# Reading an antibody interface on an HMA domain protein

The starting design is an antibody Fv set against an HMA domain-containing protein from Flavobacteriaceae.

Target sequence: MKAIAQLDHLKSDEDKRIITRNLSRILNVRILDIDLENQIIFFLYANPLTFQQVKQELWRIGYPIKFCKYPTAQNPYVHHHVTDNYEVA

Starting design: VH: QVQLVQSGAEVKETGESLNISCKVSGNDDTFSIISWVRQMPGNGLEWMGRILLEFNSMNYRPSFQGHVTISADKSTSTAYLQWRSLKASDTAMYYCARVSYDFNPEENGIVRQFIWGQGTMVTVSS VL: EIVMTQSPLTLPVTPGAPASISCRSSQSLLDVLGKTSLDWYLQKPGQSPQLLIYLVSNRASGVPDRFSGSGSGTDFTLKISRVEAEDVGVYYCMQRLRTSDFGQGTRLEIK

In silico complex, binder last:
Amino acid sequence: MKAIAQLDHLKSDEDKRIITRNLSRILNVRILDIDLENQIIFFLYANPLTFQQVKQELWRIGYPIKFCKYPTAQNPYVHHHVTDNYEVA
Amino acid sequence: QVQLVQSGAEVKETGESLNISCKVSGNDDTFSIISWVRQMPGNGLEWMGRILLEFNSMNYRPSFQGHVTISADKSTSTAYLQWRSLKASDTAMYYCARVSYDFNPEENGIVRQFIWGQGTMVTVSS
Amino acid sequence: EIVMTQSPLTLPVTPGAPASISCRSSQSLLDVLGKTSLDWYLQKPGQSPQLLIYLVSNRASGVPDRFSGSGSGTDFTLKISRVEAEDVGVYYCMQRLRTSDFGQGTRLEIK
Repeated sequence: MKAIAQLDHLKSDEDKRIITRNLSRILNVRILDIDLENQIIFFLYANPLTFQQVKQELWRIGYPIKFCKYPTAQNPYVHHHVTDNYEVA
Repeated sequence: QVQLVQSGAEVKETGESLNISCKVSGNDDTFSIISWVRQMPGNGLEWMGRILLEFNSMNYRPSFQGHVTISADKSTSTAYLQWRSLKASDTAMYYCARVSYDFNPEENGIVRQFIWGQGTMVTVSS
Repeated sequence: EIVMTQSPLTLPVTPGAPASISCRSSQSLLDVLGKTSLDWYLQKPGQSPQLLIYLVSNRASGVPDRFSGSGSGTDFTLKISRVEAEDVGVYYCMQRLRTSDFGQGTRLEIK
């Protein structure tokens, strides 16, 4: 599953280092990129529980998700439909 | 497919105000990032700043902050670059560009590129 | 701000000859994810810029394999194995580690 999220307070390489170190502790999460210019993180996660762990950790370390984007499906692809964590603040 | 259409060329005098526009079409994405890039005559490209349309969130190169204003109208998918008082040194080509992100699954990476408008030539005479 | 310095600024080339463009950054472009955030753009005469190479060495879609990029840290090179007439234009390196900073550009000319 892919997530694209804009983060608060993401401004420097130090912020990238803090985020990378702390998210590396979460199983089944892979950071694809962190775009400082646009304050966006791109990551893969295994399931909705893993997404919640990432959201909570980012909040805990001072980089809360402002909003994120995910694919939605009408059919029985439920891995993106039921999470309100992708809403804009 | 995304297209960016910029407003037409401008011939102005020093001290005048100016507002140039960049309309994004063919994309109704609620998460849109538009950058402005200056190219002075005979010179290279300079990133000026960007706006996230959904949140009116700006990031400027420090040398441009306070000299230009980047804004947007989300309802029309249009970004703006504005001057209160033009200087002769503002004579340049101005590009808008949408930031595009493509997933590259072979490298588990993101390809980031600009998708450029056609440019707006601004000429400022004294 | 990261200063990007290109050389040469003007590069006259005989058709079919190789070309090499140097780009140096004022600080390392290697990030904590192990990515080196250095891209190359080409601006052909009368056109908007277009992506040529991303992340040092990866060709963008539709870019011929005669174009190659290399380098690490602060030193980067764009090579064209055999220059064709359609390669005329200005080549820019760009860093995107933080904000975007372009080099001054290298004007490739056919002589």

Nothing here was tested in a laboratory: the structures and all effects on binding are computed. Numbering runs sequentially along each chain. Antibody residues are marked heavy or light, and all others belong to the target.

Heavy F31, F55, Y101 and I110 cover strand residues including I4, L32, I40, F42 and F67. Heavy R112 and light R96 pair with the acidic D33, D35 and E37, while heavy R50 holds the loop at E37 and N38. Light D31 and V32 meet the helix bearing K16. Each trial alters the parent sequence, meaning the best design so far.

## Trial 1

Heavy T30 and G109 graze K69 and L32, while heavy L52 rests on Q6 and heavy N108 on R30. What follows from heavy T30→Y, L52→Y, N108→Q and G109→Y?

Result: A predicted loss. Heavy Y30 hydrogen-bonds to K2 and K69 and covers I4 and F42, but heavy W47 and N59 give up contacts with E37. The added bulk may disturb the hold on that loop.

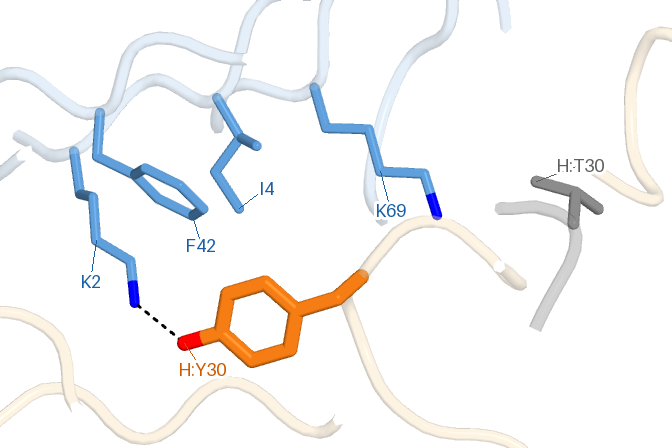
Heavy T30→Y near K2, I4, F42 and K69, with the old side chain gray, the new one orange and target residues blue. Here and below, any dashes link polar atoms that lie close in one sampled model; the text follows the consensus of the predictions, so the two can differ.

## Trial 2

Heavy I33 lies against N38, light L33 against I31 and D33, and light S100 hydrogen-bonds to E37. How do heavy I33→F, light L33→P and light S100→K fare?

Result: The design is predicted to bind much more weakly. The antibody shifts, heavy F33 only skims the target, and both light positions disengage. Even a lysine finds no acidic partner to replace the serine's bonds.

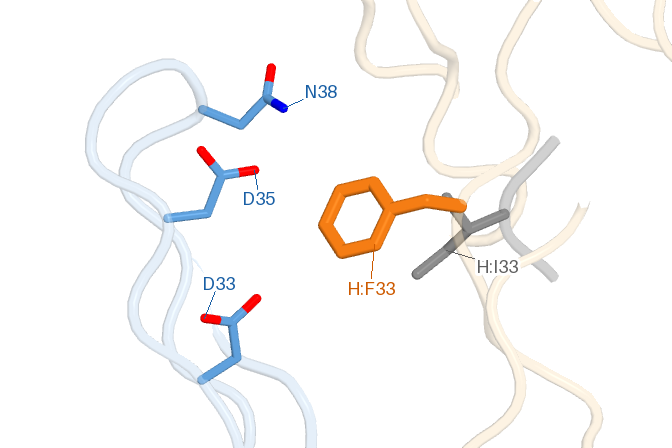
Heavy I33→F near D33, D35 and N38.

## Trial 3

Heavy D29 brushes K69, and light V32 sits on K16, R17 and T20. What do heavy D29→E and light V32→Q do?

Result: Predicted binding is about the same. Light Q32 keeps those neighbours and hydrogen-bonds to T20, but light D31 loses its salt bridge to K16, so the effects may cancel.

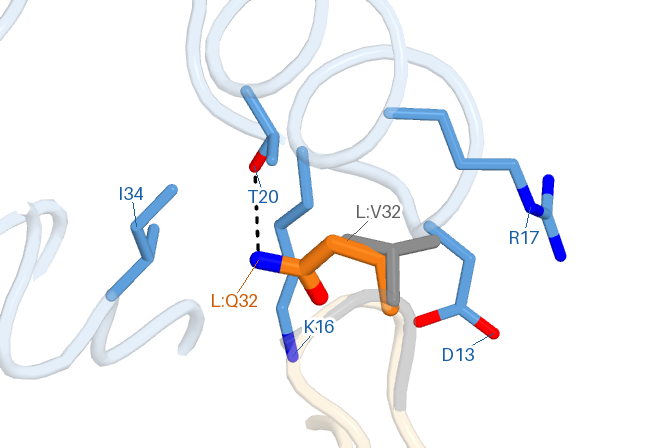
Light V32→Q beside K16, R17 and T20.

## Trial 4

Heavy R112 forms salt bridges with D35 and E37, while heavy S35 and F114 only approach E37. Where do heavy S35→N, R112→N and F114→Y lead?

Result: To a large predicted loss. Heavy N112 hydrogen-bonds to D35 and heavy Y114 to E37, but neutral groups are probably poor substitutes for a positive charge between two carboxylates.

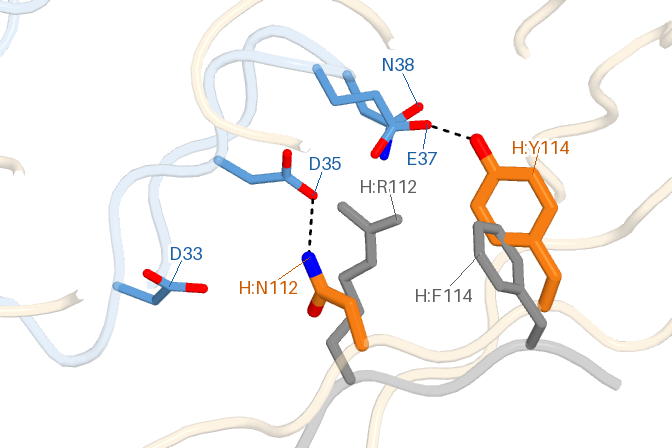
Heavy R112→N and F114→Y near D35 and E37.

## Trial 5

Heavy F55 touches F67, and heavy Y101 hydrogen-bonds to D35 and N38 while covering I40 and F42. Light V32 rests on the helix, and light S37 has no steady partner. What about heavy F55→W, heavy Y101→F, light V32→A and light S37→R?

Result: This design is predicted to bind more tightly and becomes the parent sequence. In a shifted pose, heavy W55 spans I4, A5, Q6 and F67 through K69, while heavy F101 keeps F42. Light A32 bonds to D13 through its backbone, and light R37 pairs with D33 despite nearby K16. The broader ring and new salt bridge plausibly help, though neither is tested alone.

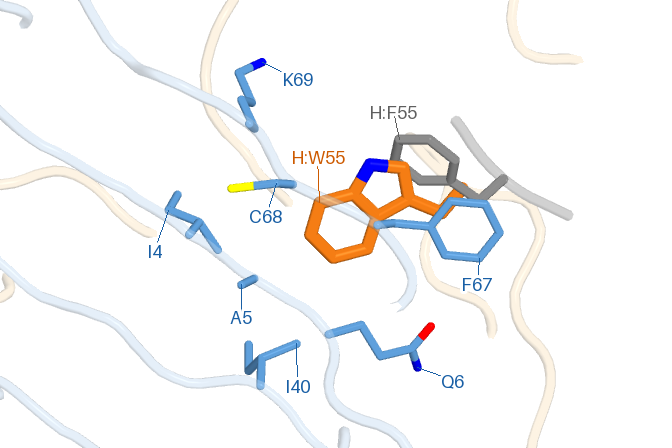
Heavy F55→W against I4, A5, Q6, F67, C68 and K69.

## Trial 6

Light L30 skims D13, and light L33 now lies on D33 and I34. How does the design respond to light L30→V and L33→F?

Result: It is predicted to bind more weakly. Light F33 additionally reaches T20 and I31, but the pose moves and heavy CDR3 loses contacts with R30, L44 and A89. The ring may gain locally at a cost elsewhere.

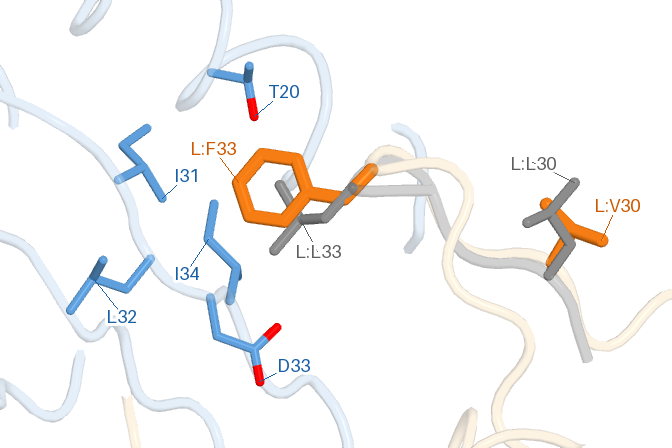
Light L33→F and L30→V, with T20, I31, D33 and I34.

## Trial 7

Heavy P105 touches Q74, and light R98 leans on L36. What comes of heavy P105→S and light R98→A?

Result: Little changes in predicted binding. Both contacts fade, as do heavy-chain links to E87 and A89 in the target's tail, suggesting that these are dispensable.

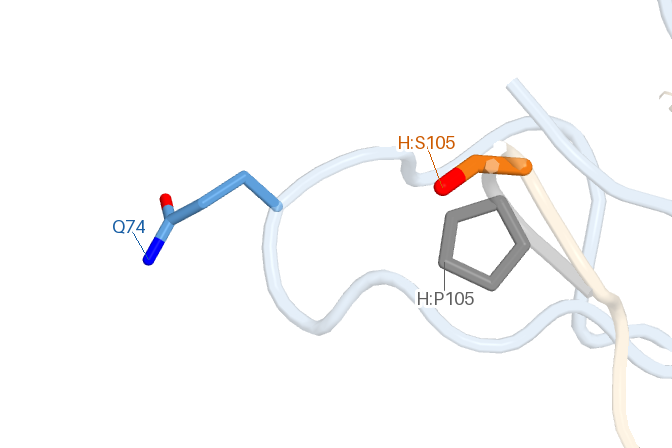
Heavy P105→S near Q74.

## Trial 8

Heavy N59 grazes E37 and heavy N108 meets R30. Light A32 bonds to D13 beside K16 and R17, and light Y54 contacts E87 and V88. What happens with heavy N59→H, heavy N108→V, light A32→Q and light Y54→N?

Result: A large loss is predicted. The pose shifts, light Q32 lacks the backbone bond to D13, light N54 disengages and heavy V108 leaves R30. Glutamine at light 32 was tolerated in trial 3, so blame is hard to place.

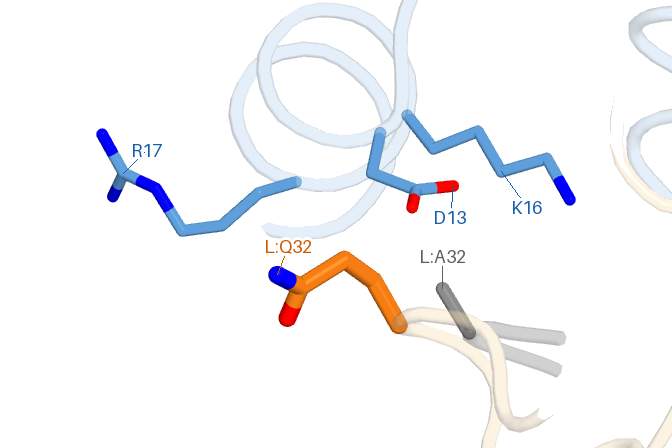
Light A32→Q beside D13, K16 and R17.

## Trial 9

Heavy I33 rests on N38, heavy S100 has no lasting contact, and light A32 sits against the helix. How do heavy I33→T, heavy S100→D and light A32→Y compare?

Result: They are predicted to bind far more weakly. Light Y32 trades D13 and R17 for T20, heavy T33 scarcely reaches N38, and heavy D100 finds no partner. Crowding at the helix may contribute, as may extra negative charge facing an acidic surface.

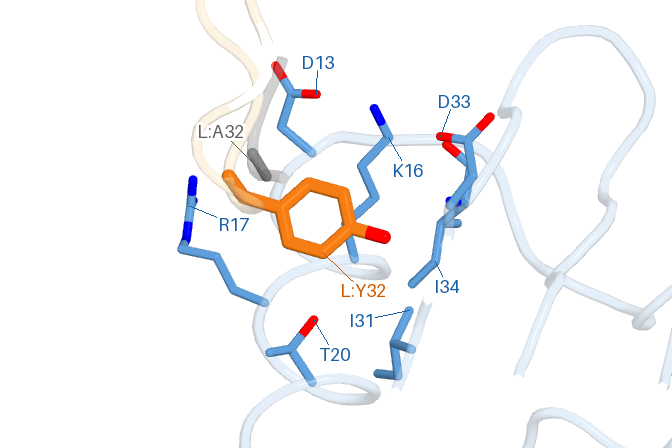
Light A32→Y near D13, K16, R17 and T20.

## Trial 10

Heavy F31 covers I4, I40 and K69, while heavy N59 is marginal at E37. What is the effect of heavy F31→S and N59→T?

Result: No clear difference is predicted. Heavy S31 only brushes K69 and heavy W55 loses part of its footprint. The antibody resettles, with heavy F101 on D35 and heavy I110 on D33, which may compensate.

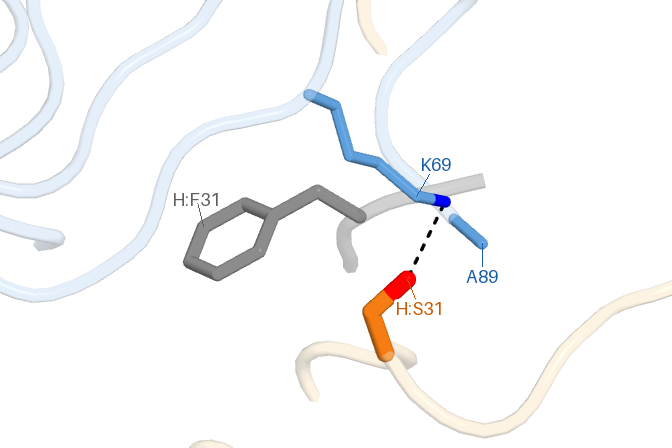
Heavy F31→S, with K69 and A89.

## Trial 11

Heavy R50 hydrogen-bonds to E37 and N38, heavy F101 lies on F42, and light A32 bonds to D13. What do heavy R50→P, heavy F101→K and light A32→N bring?

Result: A steep predicted loss, even though heavy K101 pairs with D33 and D35 and light N32 bonds to K16 and T20. Proline cannot donate the hydrogen bonds of heavy R50, one likely cost; the bond to D13 also disappears.

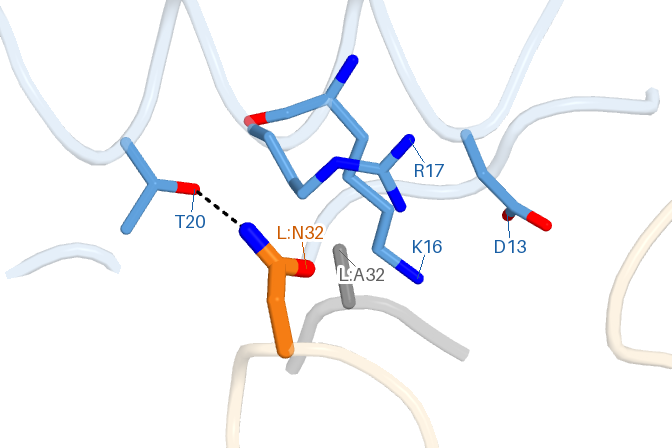
Light A32→N among D13, K16, R17 and T20.

## Trial 12

Heavy T30 and light L30 lightly touch N75 and D13, and heavy S57 hydrogen-bonds to Q6. Where do heavy T30→Q, heavy S57→T and light L30→I leave the design?

Result: Roughly level in predicted binding. Heavy Q30 gains a backbone bond to K69 while heavy T57 loses the bond to Q6, perhaps an even exchange.

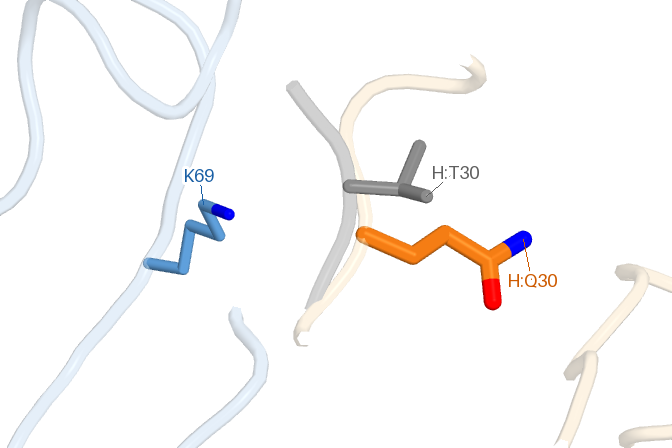
Heavy T30→Q near K69.

## Trial 13

Heavy I110 covers L32 and F42 and bonds to the backbone of A89. Light D31 pairs with K16 near the like-charged D13. What follows heavy I110→N and light D31→G?

Result: The variant is predicted to bind much more weakly. Heavy N110 turns to D33, heavy F103 leaves L32 and L44, and light G31 touches nothing steadily. Since trial 3 tolerated losing the K16 salt bridge, uncovering the hydrophobic patch is the likelier cause.

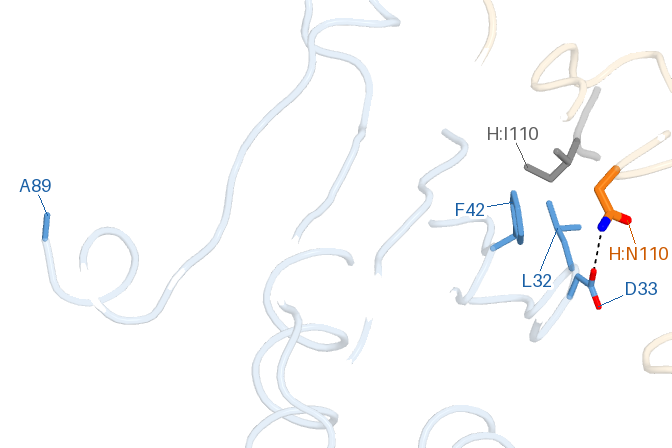
Heavy I110→N with L32, D33, F42 and A89.

## Trial 14

Heavy L52 now touches N38, heavy F101 meets F42, light A32 faces the helix and light R98 rests on L36. How do heavy L52→Y, heavy F101→L, light A32→T and light R98→E perform?

Result: Another large predicted loss. Heavy L101 retains F42, light T32 retains the D13 bond, and heavy Y52 adds contacts, while heavy W55 slips off I4 and A5. The contacts explain little, though light E98 may be repelled by this acidic region.

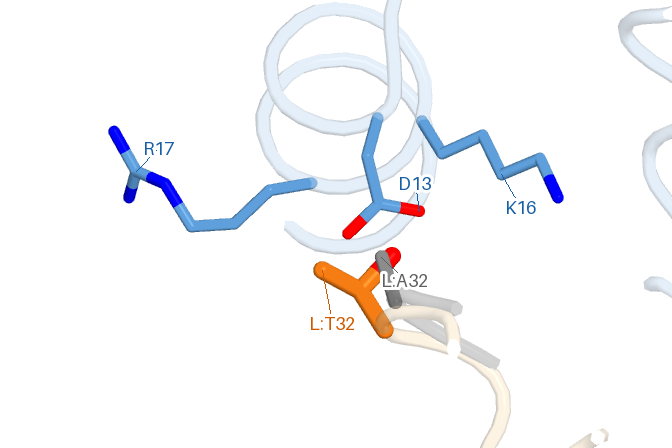
Light A32→T beside D13, K16 and R17.

## Trial 15

Heavy N59 skims E37, heavy N108 touches R30, and light L97 grazes D13 and L36. What comes of heavy N59→S, heavy N108→G and light L97→Y?

Result: A predicted gain, and all three changes enter the parent sequence. Light Y97 settles against D13, while both heavy positions make little or no contact. The ring may help, or glycine may let the loop relax.

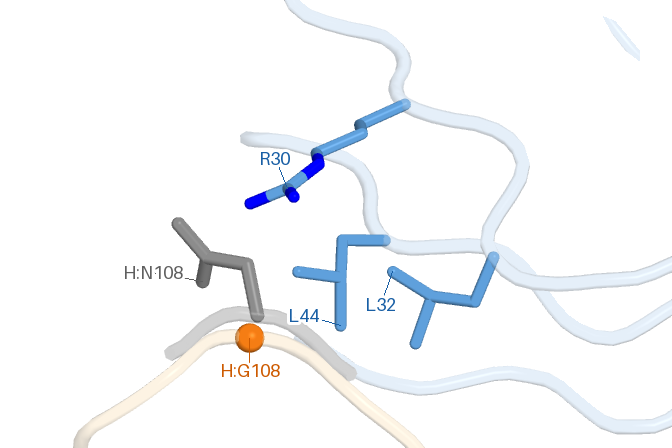
Heavy N108→G near R30, L32 and L44.

## Trial 16

Heavy L52 rests on N38, and light R96 now forms a salt bridge with E87. What do heavy L52→I and light R96→Y do?

Result: The design is predicted to bind more tightly, and both changes are kept. Neither new residue makes a firm contact. The pose shifts so that heavy F101 gains D35 and I40 and heavy I110 gains D33, suggesting an indirect benefit.

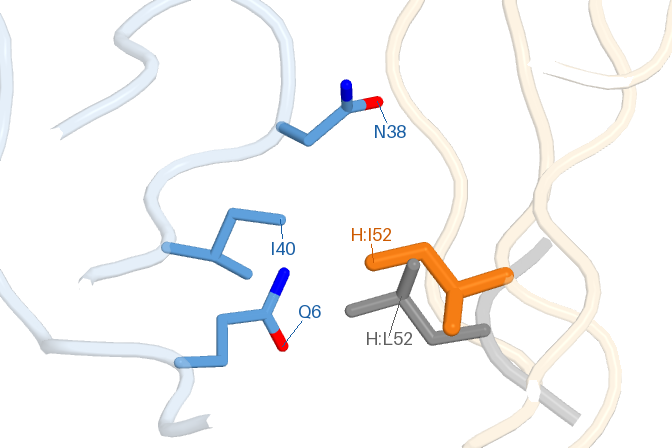
Heavy L52→I near Q6, N38 and I40.

## What the target asks of a binder

The best design combines trials 5, 15 and 16. It is predicted to bind far more tightly than the start, with a confidently modelled interface.

Final design: VH: QVQLVQSGAEVKETGESLNISCKVSGNDDTFSIISWVRQMPGNGLEWMGRIILEWNSMSYRPSFQGHVTISADKSTSTAYLQWRSLKASDTAMYYCARVSFDFNPEEGGIVRQFIWGQGTMVTVSS VL: EIVMTQSPLTLPVTPGAPASISCRSSQSLLDALGKTRLDWYLQKPGQSPQLLIYLVSNRASGVPDRFSGSGSGTDFTLKISRVEAEDVGVYYCMQYYRTSDFGQGTRLEIK

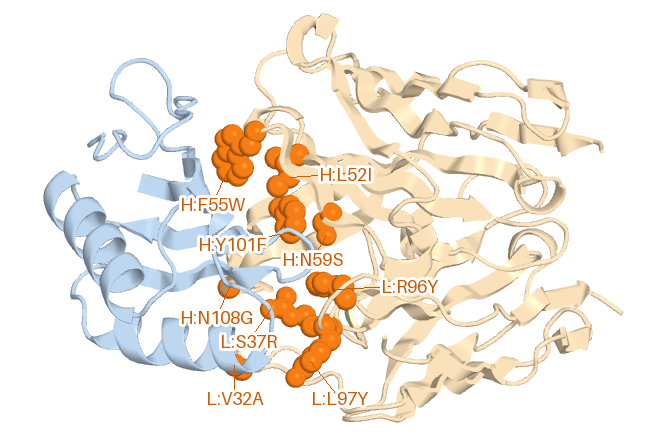
The final complex, with the target pale blue, the antibody pale orange and side chains that differ from the start as orange spheres.

Because changes came in groups, lessons about single positions are inferences. The predictions favor hydrophobic cover for the strands: heavy W55 over I4 and F67, heavy F101 over I40 and F42, and heavy F103 and I110 over L32. They favor positive charge at D33, D35 and E37, supplied by heavy R112 and light K35 and R37. The loop at E37 and N38 takes hydrogen bonds from heavy R50 and light S100, while the helix suits a small light A32, with light Y97 bonding to D13.

Heavy F31, heavy P105 and light R98 appear more negotiable. The predictions discourage removing heavy R50 or R112, making heavy I110 polar, adding acids near the acidic patch, and adding bulk merely to gain contacts.